The target was the bacterial 3-deoxy-D-manno-octulosonate 8-phosphate phosphatase KdsC.

Target sequence: MSLTWSETLLERAAEVRLAVFDVDGVMTDGRITYASDGSELKSFHSRDGLGLKALMRHGIEVAVITARQSNLVERRMAELGIERVLQGRNDKSSALDELMLACGVGLEQTAYAGDDLVDWPAMRRCGLKCVPADAAAFLRERADHVCSLPGGRGAVREICELILAGHGRLESWQESFV

Starting minibinder sequence: MRRRRVNRTVRLARGKSVRRRPFGFKVLPDGTLVPDPPPENPTEKDKRHARSFYEVVIRYYESRGYDTSEIELIFDD

All structures and outcomes described here were predicted computationally, and none was measured.

The first variant changed binder histidine 49 to leucine and serine 52 to leucine. His49 had hydrogen-bonded to target Glu15 and Gln109, and Ser52 to the backbone of target Leu107. Following these mutations, the predicted complex was far less stable. No reliable pose emerged, perhaps because leucine side chains cannot make those bonds.

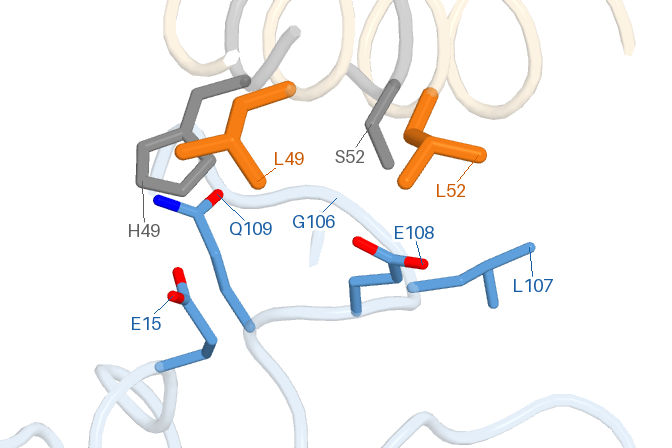
Histidine 49 to leucine and serine 52 to leucine near target Glu15, Leu107 and Gln109, with old side chains gray, new ones orange and target residues blue. Throughout, dashed lines are the polar contacts of just the one model drawn; a bond that most other predictions lack is treated as absent in the text.

Arginine 20 to methionine came with phenylalanine 53 to aspartate. Arg20 had no steady contact, while Phe53 lay against target Leu101, Gly104 and Val105. With these mutations, predicted affinity fell sharply. The binder could not be placed confidently, and a charge on that nonpolar patch was the likely cause.

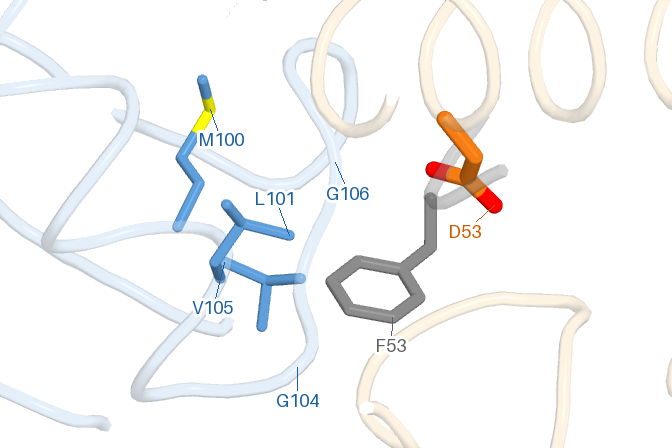
Phenylalanine 53 to aspartate beside target Leu101, Gly104 and Val105.

Arginine 20 to leucine was evaluated with histidine 49 to tyrosine. Only His49 had steady target partners, Glu15 and Gln109. This binder was predicted to bind more weakly than the running best. Its pose was uncertain; tyrosine may have been too long to reproduce histidine's hydrogen bonds.

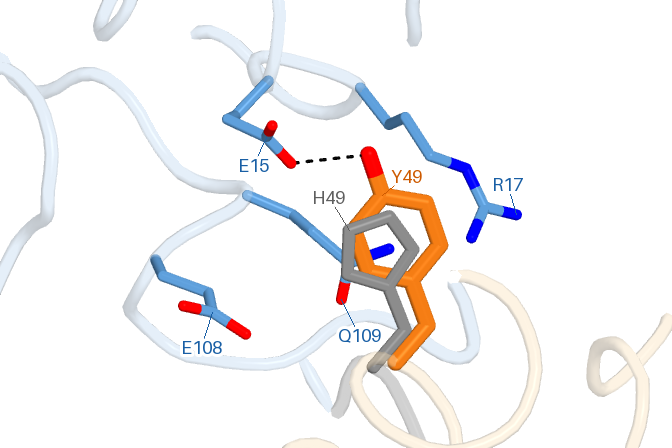
Histidine 49 to tyrosine near target Glu15 and Gln109.

Next came lysine 45 to alanine and tyrosine 60 to phenylalanine. Lys45 had grazed target Glu15, and Tyr60 had rested on target Asp97, Glu98 and Leu101. The modelled hold was much looser, and no dependable pose was found. The hydroxyl may have suited that acidic edge, though losing the lysine could also have mattered.

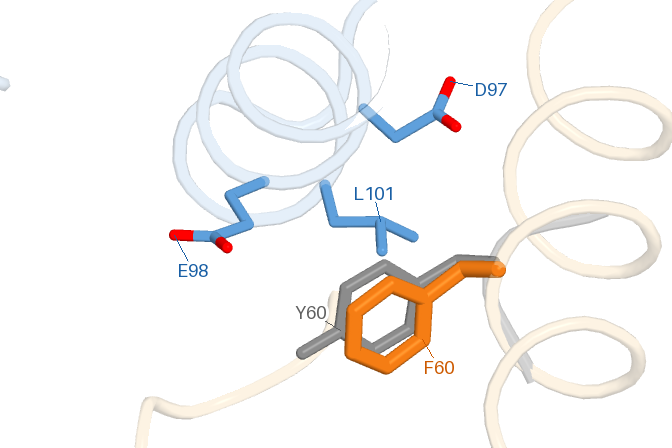
Tyrosine 60 to phenylalanine beside target Asp97, Glu98 and Leu101.

Arginine 48 to glutamine accompanied arginine 59 to lysine. Arg48 had formed salt bridges with target Glu15 and Glu108, while Arg59 bridged to target Asp97, hydrogen-bonded to Ser93 and leaned on Arg125. Versus the running best, this variant was predicted to be the weaker binder. Gln48 only brushed Glu108, and Lys59 kept its bridge but lost the hydrogen bond and packing. Either loss could have been responsible.

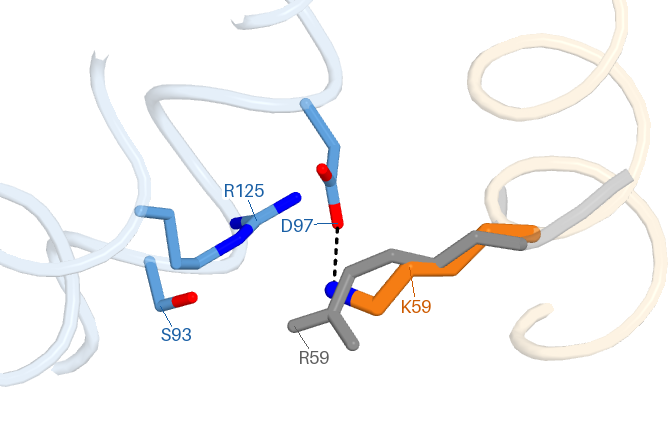
Arginine 59 to lysine among target Ser93, Asp97 and Arg125.

Leucine 33 to phenylalanine was paired with serine 52 to aspartate. Leu33 had no steady contact, and Ser52 bonded to the backbone of target Leu107. Placed in the running best, the pair shifted predicted binding favorably and was carried forward. Asp52 hydrogen-bonded to the backbone of both target Leu107 and Glu108. A carboxylate suits exposed backbone amides, which probably outweighed repulsion from Glu108. Phe33 made no steady contact but may have helped indirectly, as binder Lys26 now met target Cys103 and binder Val27 gained a backbone bond to target Leu101.

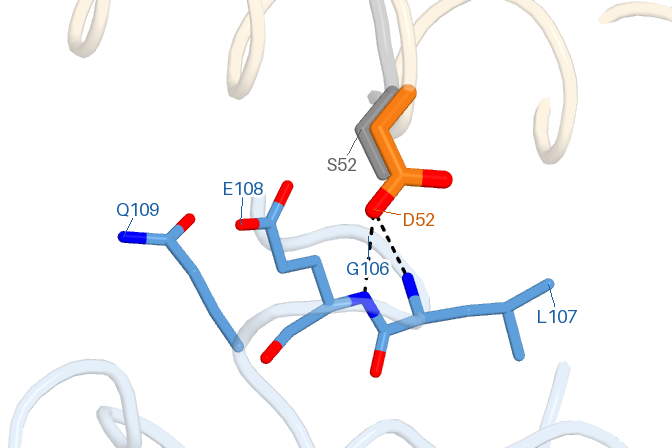
Serine 52 to aspartate beside target Gly106, Leu107 and Glu108.

One variant combined lysine 26 to methionine, aspartate 52 to asparagine and arginine 59 to tyrosine. The old residues had engaged target Cys103, the Gly106–Glu108 loop and Asp97, respectively. Where these mutations were made, computed affinity dropped. Met26 lost contact, Asn52 lacked the backbone bonds, and Tyr59 touched Asp97 without a salt bridge, so the cost may have been shared.

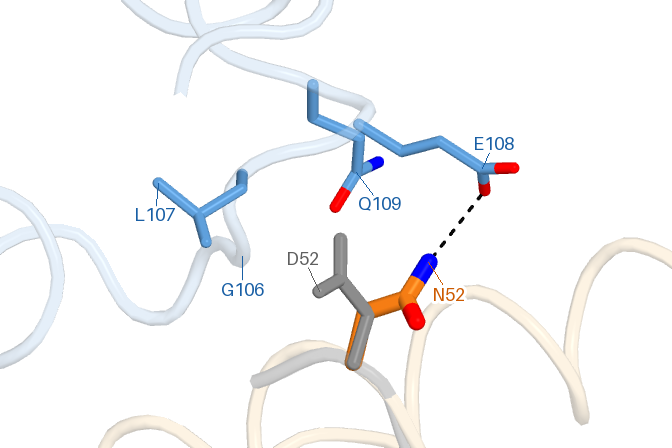
Aspartate 52 to asparagine at the target's Gly106–Gln109 loop.

Aspartate 52 to leucine and arginine 64 to lysine were evaluated together. Asp52 had gripped the target loop's backbone, and Arg64 had hydrogen-bonded to target Ser94. Predicted binding was far weaker than for the running best. Leu52 merely rested against target Glu108 and Lys64 had no steady partner, pointing to lost hydrogen bonds as the likely cause.

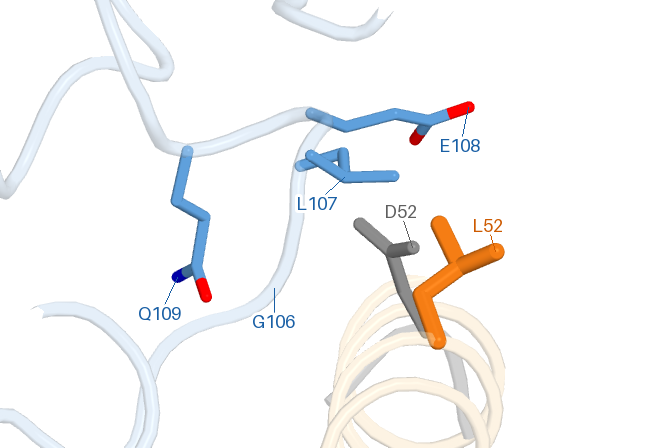
Aspartate 52 to leucine beside target Leu107 and Glu108.

Lysine 26 to methionine returned with valine 56 to arginine. Lys26 had touched target Cys103, and Val56 had sat against target Met100 and Leu101. The predicted hold loosened greatly. No trustworthy pose resulted, plausibly because a long, charged side chain did not fit valine's small nonpolar site.

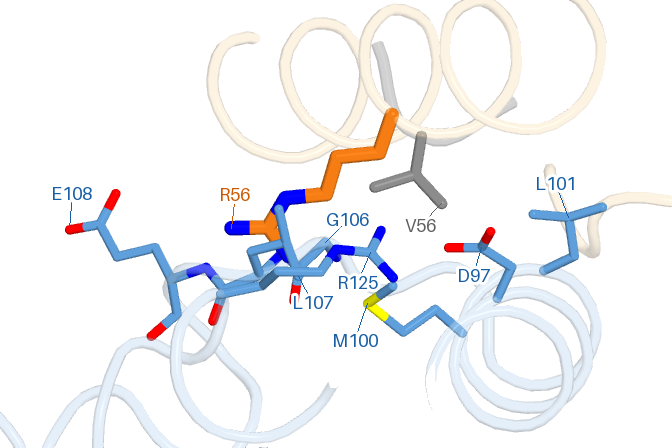
Valine 56 to arginine near target Met100 and Leu101, with the variant laid onto the earlier design's pose.

Histidine 49 to leucine, phenylalanine 53 to isoleucine and tyrosine 60 to valine came together. His49 had bonded to target Glu15 and Gln109, and the other two rings flanked target Leu101. Against the running best, this variant was expected to be much the weaker binder. The pose shifted, Leu49 made no hydrogen bonds, Ile53 kept only target Val105, and Val60 met target Asp97 and Leu101. The smaller side chains probably fitted the surface less well.

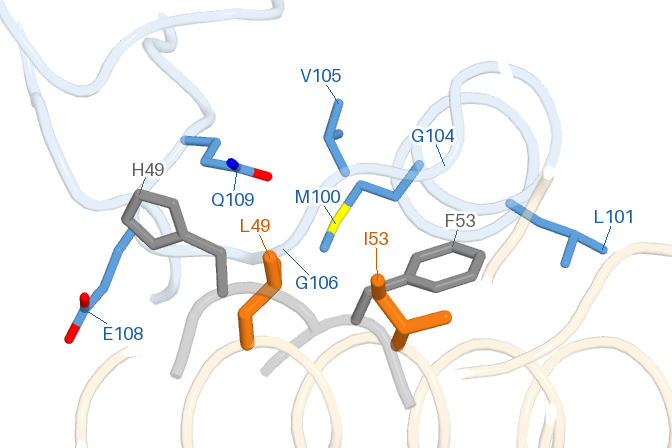
Phenylalanine 53 to isoleucine and histidine 49 to leucine near target Leu101, Val105 and Gln109.

Arginine 8 to leucine, arginine 20 to glutamate and proline 35 to serine all replaced residues without steady target contacts. In the running best, they shifted predicted binding very favorably, and all were kept. Glu20 formed a salt bridge with target Arg169, while Leu8 and Ser35 stayed off the interface. Binder Phe25 gained packing and a backbone hydrogen bond with target Gly104, as binder Lys26 and Val27 lost their contacts. The charge reversal plausibly anchored this region, although its effect was not isolated.

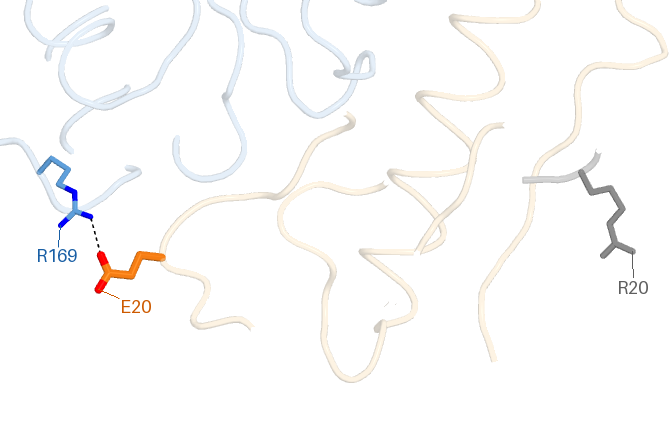
Arginine 20 to glutamate beside target Arg169, with the old binder laid onto the new pose.

Histidine 49 to asparagine was joined by phenylalanine 53 to leucine. His49 had lain against target Glu108 and Gln109, and Phe53 across target Leu101, Gly104 and Val105. With both mutations, modelled affinity fell steeply. Asn49 hydrogen-bonded to Gln109, but Leu53 missed Leu101, the pose moved and binder Phe25 left Gly104. Like isoleucine, leucine seemed unable to span the patch.

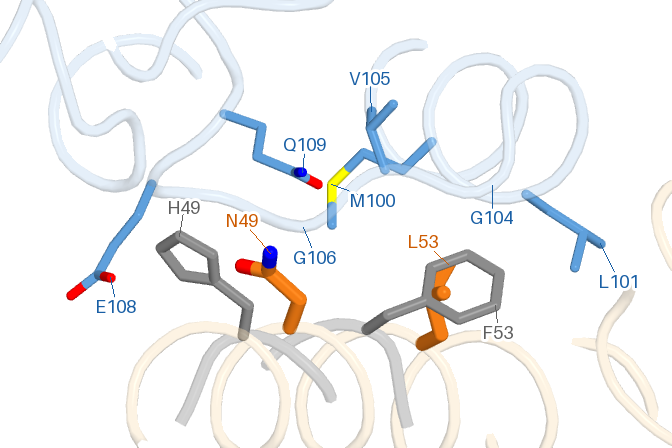
Phenylalanine 53 to leucine and histidine 49 to asparagine near target Leu101, Gly104 and Gln109.

Phenylalanine 23 to methionine was evaluated with phenylalanine 33 to arginine. The Phe23 backbone had bonded to target Gln109, and Phe33 by now touched target Leu101. This binder was predicted to bind far more weakly than the running best. In a shifted pose, Met23 only skimmed target Gly104 and Arg33 had no steady contact. Losing nonpolar cover over Leu101 may have contributed.

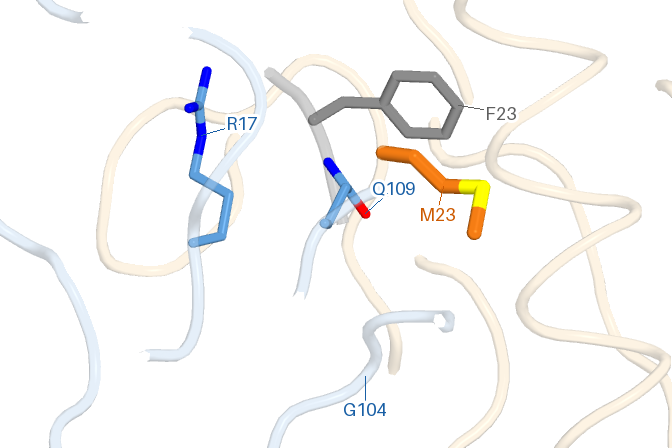
Phenylalanine 23 to methionine near target Arg17, Gly104 and Gln109.

The next mutations were aspartate 52 to proline and arginine 59 to asparagine. Asp52 had bonded to the backbone of target Leu107 and Glu108, and Arg59 had engaged target Ser93, Asp97 and Arg125. The computed hold became much looser. Both replacements hardly reached the target, presumably because proline lacked a side-chain acceptor and asparagine lacked arginine's length and charge.

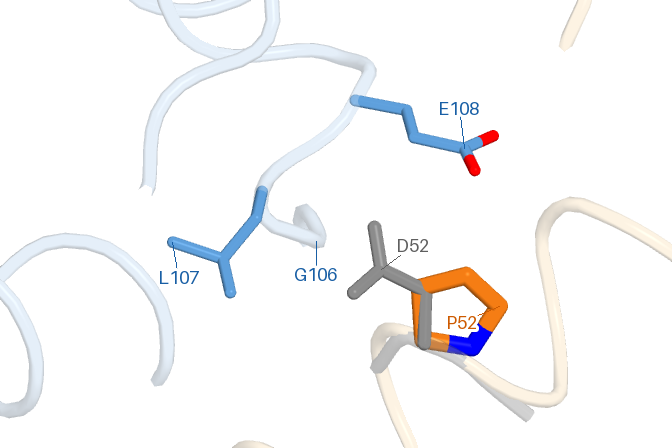
Aspartate 52 to proline beside target Gly106, Leu107 and Glu108.

Arginine 2 to lysine came with phenylalanine 23 to threonine. Arg2 had no steady contact, and Phe23 bonded to target Gln109 through its backbone. Versus the running best, this variant was predicted to be the stronger binder, and both mutations were retained. Lys2 stayed off the interface and Thr23 kept the backbone bond, so their own contacts did not explain the gain. The binder's loop may have settled closer, since its Arg21 and Pro22 now packed against target Arg17 and His167, respectively. Binder His49 also regained its bond to Gln109.

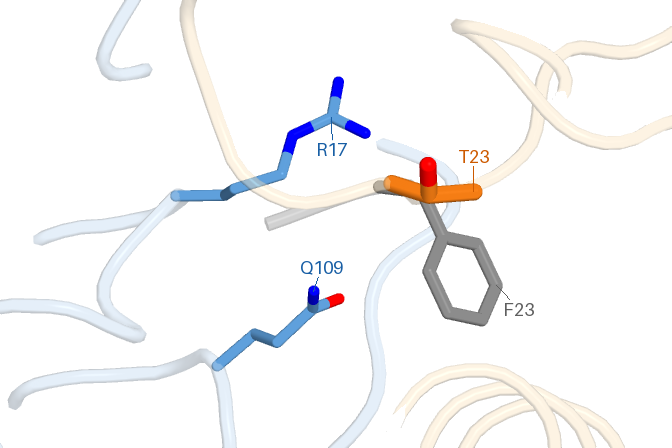
Phenylalanine 23 to threonine near target Arg17 and Gln109.

Phenylalanine 25 to isoleucine was combined with lysine 45 to serine. Phe25 had covered target Gly104 and paired with its backbone, and Lys45 now bridged to target Glu15. Placed in the running best, they shifted predicted binding very unfavorably. Ile25 kept the packing without the bond, Ser45 scarcely reached Glu15, and binder Arg21 lost target Arg17 and Gly59. Both a displaced loop and the missing bridge could have contributed.

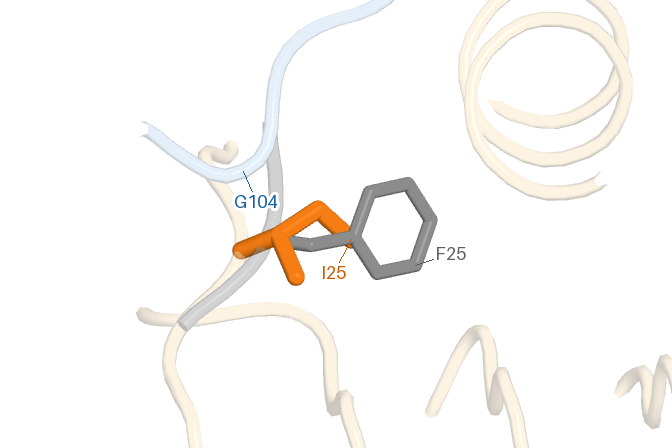
Phenylalanine 25 to isoleucine beside target Gly104.

Aspartate 36 to phenylalanine accompanied tyrosine 60 to leucine. The Asp36 backbone had bonded to target Arg17, and Tyr60 lay on target Asp97, Glu98 and Leu101. Following these mutations, the modelled complex was far less stable. Leu60 kept the same neighbors, but Phe36 and binder Arg21 both lost Arg17. Removing an acid near these arginines may have unsettled the region, though a cost from Leu60 could not be excluded.

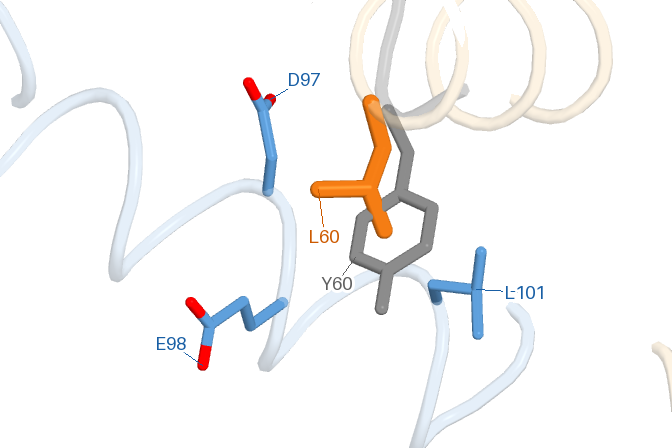
Tyrosine 60 to leucine beside target Asp97, Glu98 and Leu101.

Phenylalanine 25 to glutamine and lysine 45 to arginine replaced partners of target Gly104 and Glu15, respectively. Where they were made, predicted affinity dropped sharply. Arg45 preserved the salt bridge, but Gln25 only grazed target Ala102, and binder Arg21 again lost its contacts. That made the missing ring the likelier cause.

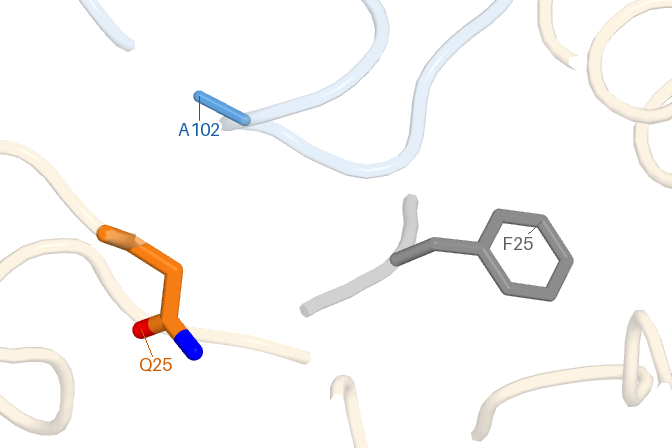
Phenylalanine 25 to glutamine near target Ala102, with the old binder laid onto the new pose.

The overall best design, predicted to bind far more strongly than the start, carried arginine 2 to lysine, arginine 8 to leucine, arginine 20 to glutamate, phenylalanine 23 to threonine, leucine 33 to phenylalanine, proline 35 to serine and serine 52 to aspartate. Its interface was modelled with confidence.

Final sequence: MKRRRVNLTVRLARGKSVRERPTGFKVLPDGTFVSDPPPENPTEKDKRHARDFYEVVIRYYESRGYDTSEIELIFDD

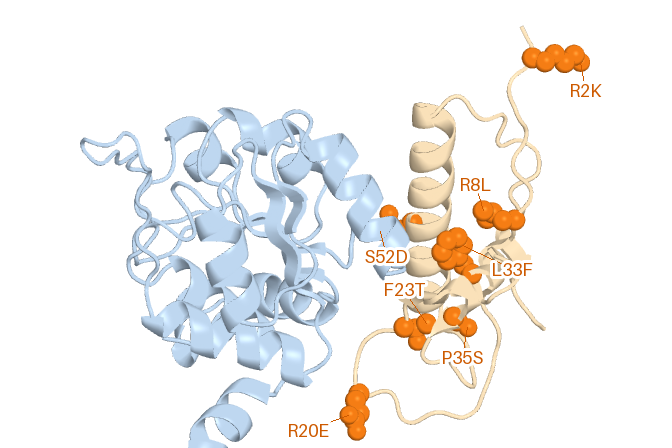
The whole final complex, with the target pale blue, the binder pale orange and side chains that differ from the start as orange spheres.

The predictions favored a nonpolar center, with binder Phe33, Phe53, Val56, Val57 and Tyr60 covering target Met100, Leu101, Gly104 and Val105. Beside it, they favored aspartate at binder position 52 for the backbone of target Leu107 and Glu108, histidine at 49 for target Glu15 and Gln109, and phenylalanine at 25 over target Gly104. Around the rim, basic binder residues Lys45, Arg48, Arg59 and Arg64 paired with target Glu15, Glu108, Asp97 and Glu98, respectively. Binder Arg21, Pro22 and Asp36 extended the interface to target Arg17. Glu20 and Thr23 in that binder loop arrived with predicted gains, although the Glu20 bridge was absent from the final interface.

The predictions disfavored variants that put charge into the center, shrank its aromatic side chains or Phe25, or replaced His49, Asp52 or the rim arginines. Because mutations always came in groups, each single-position preference remained an inference.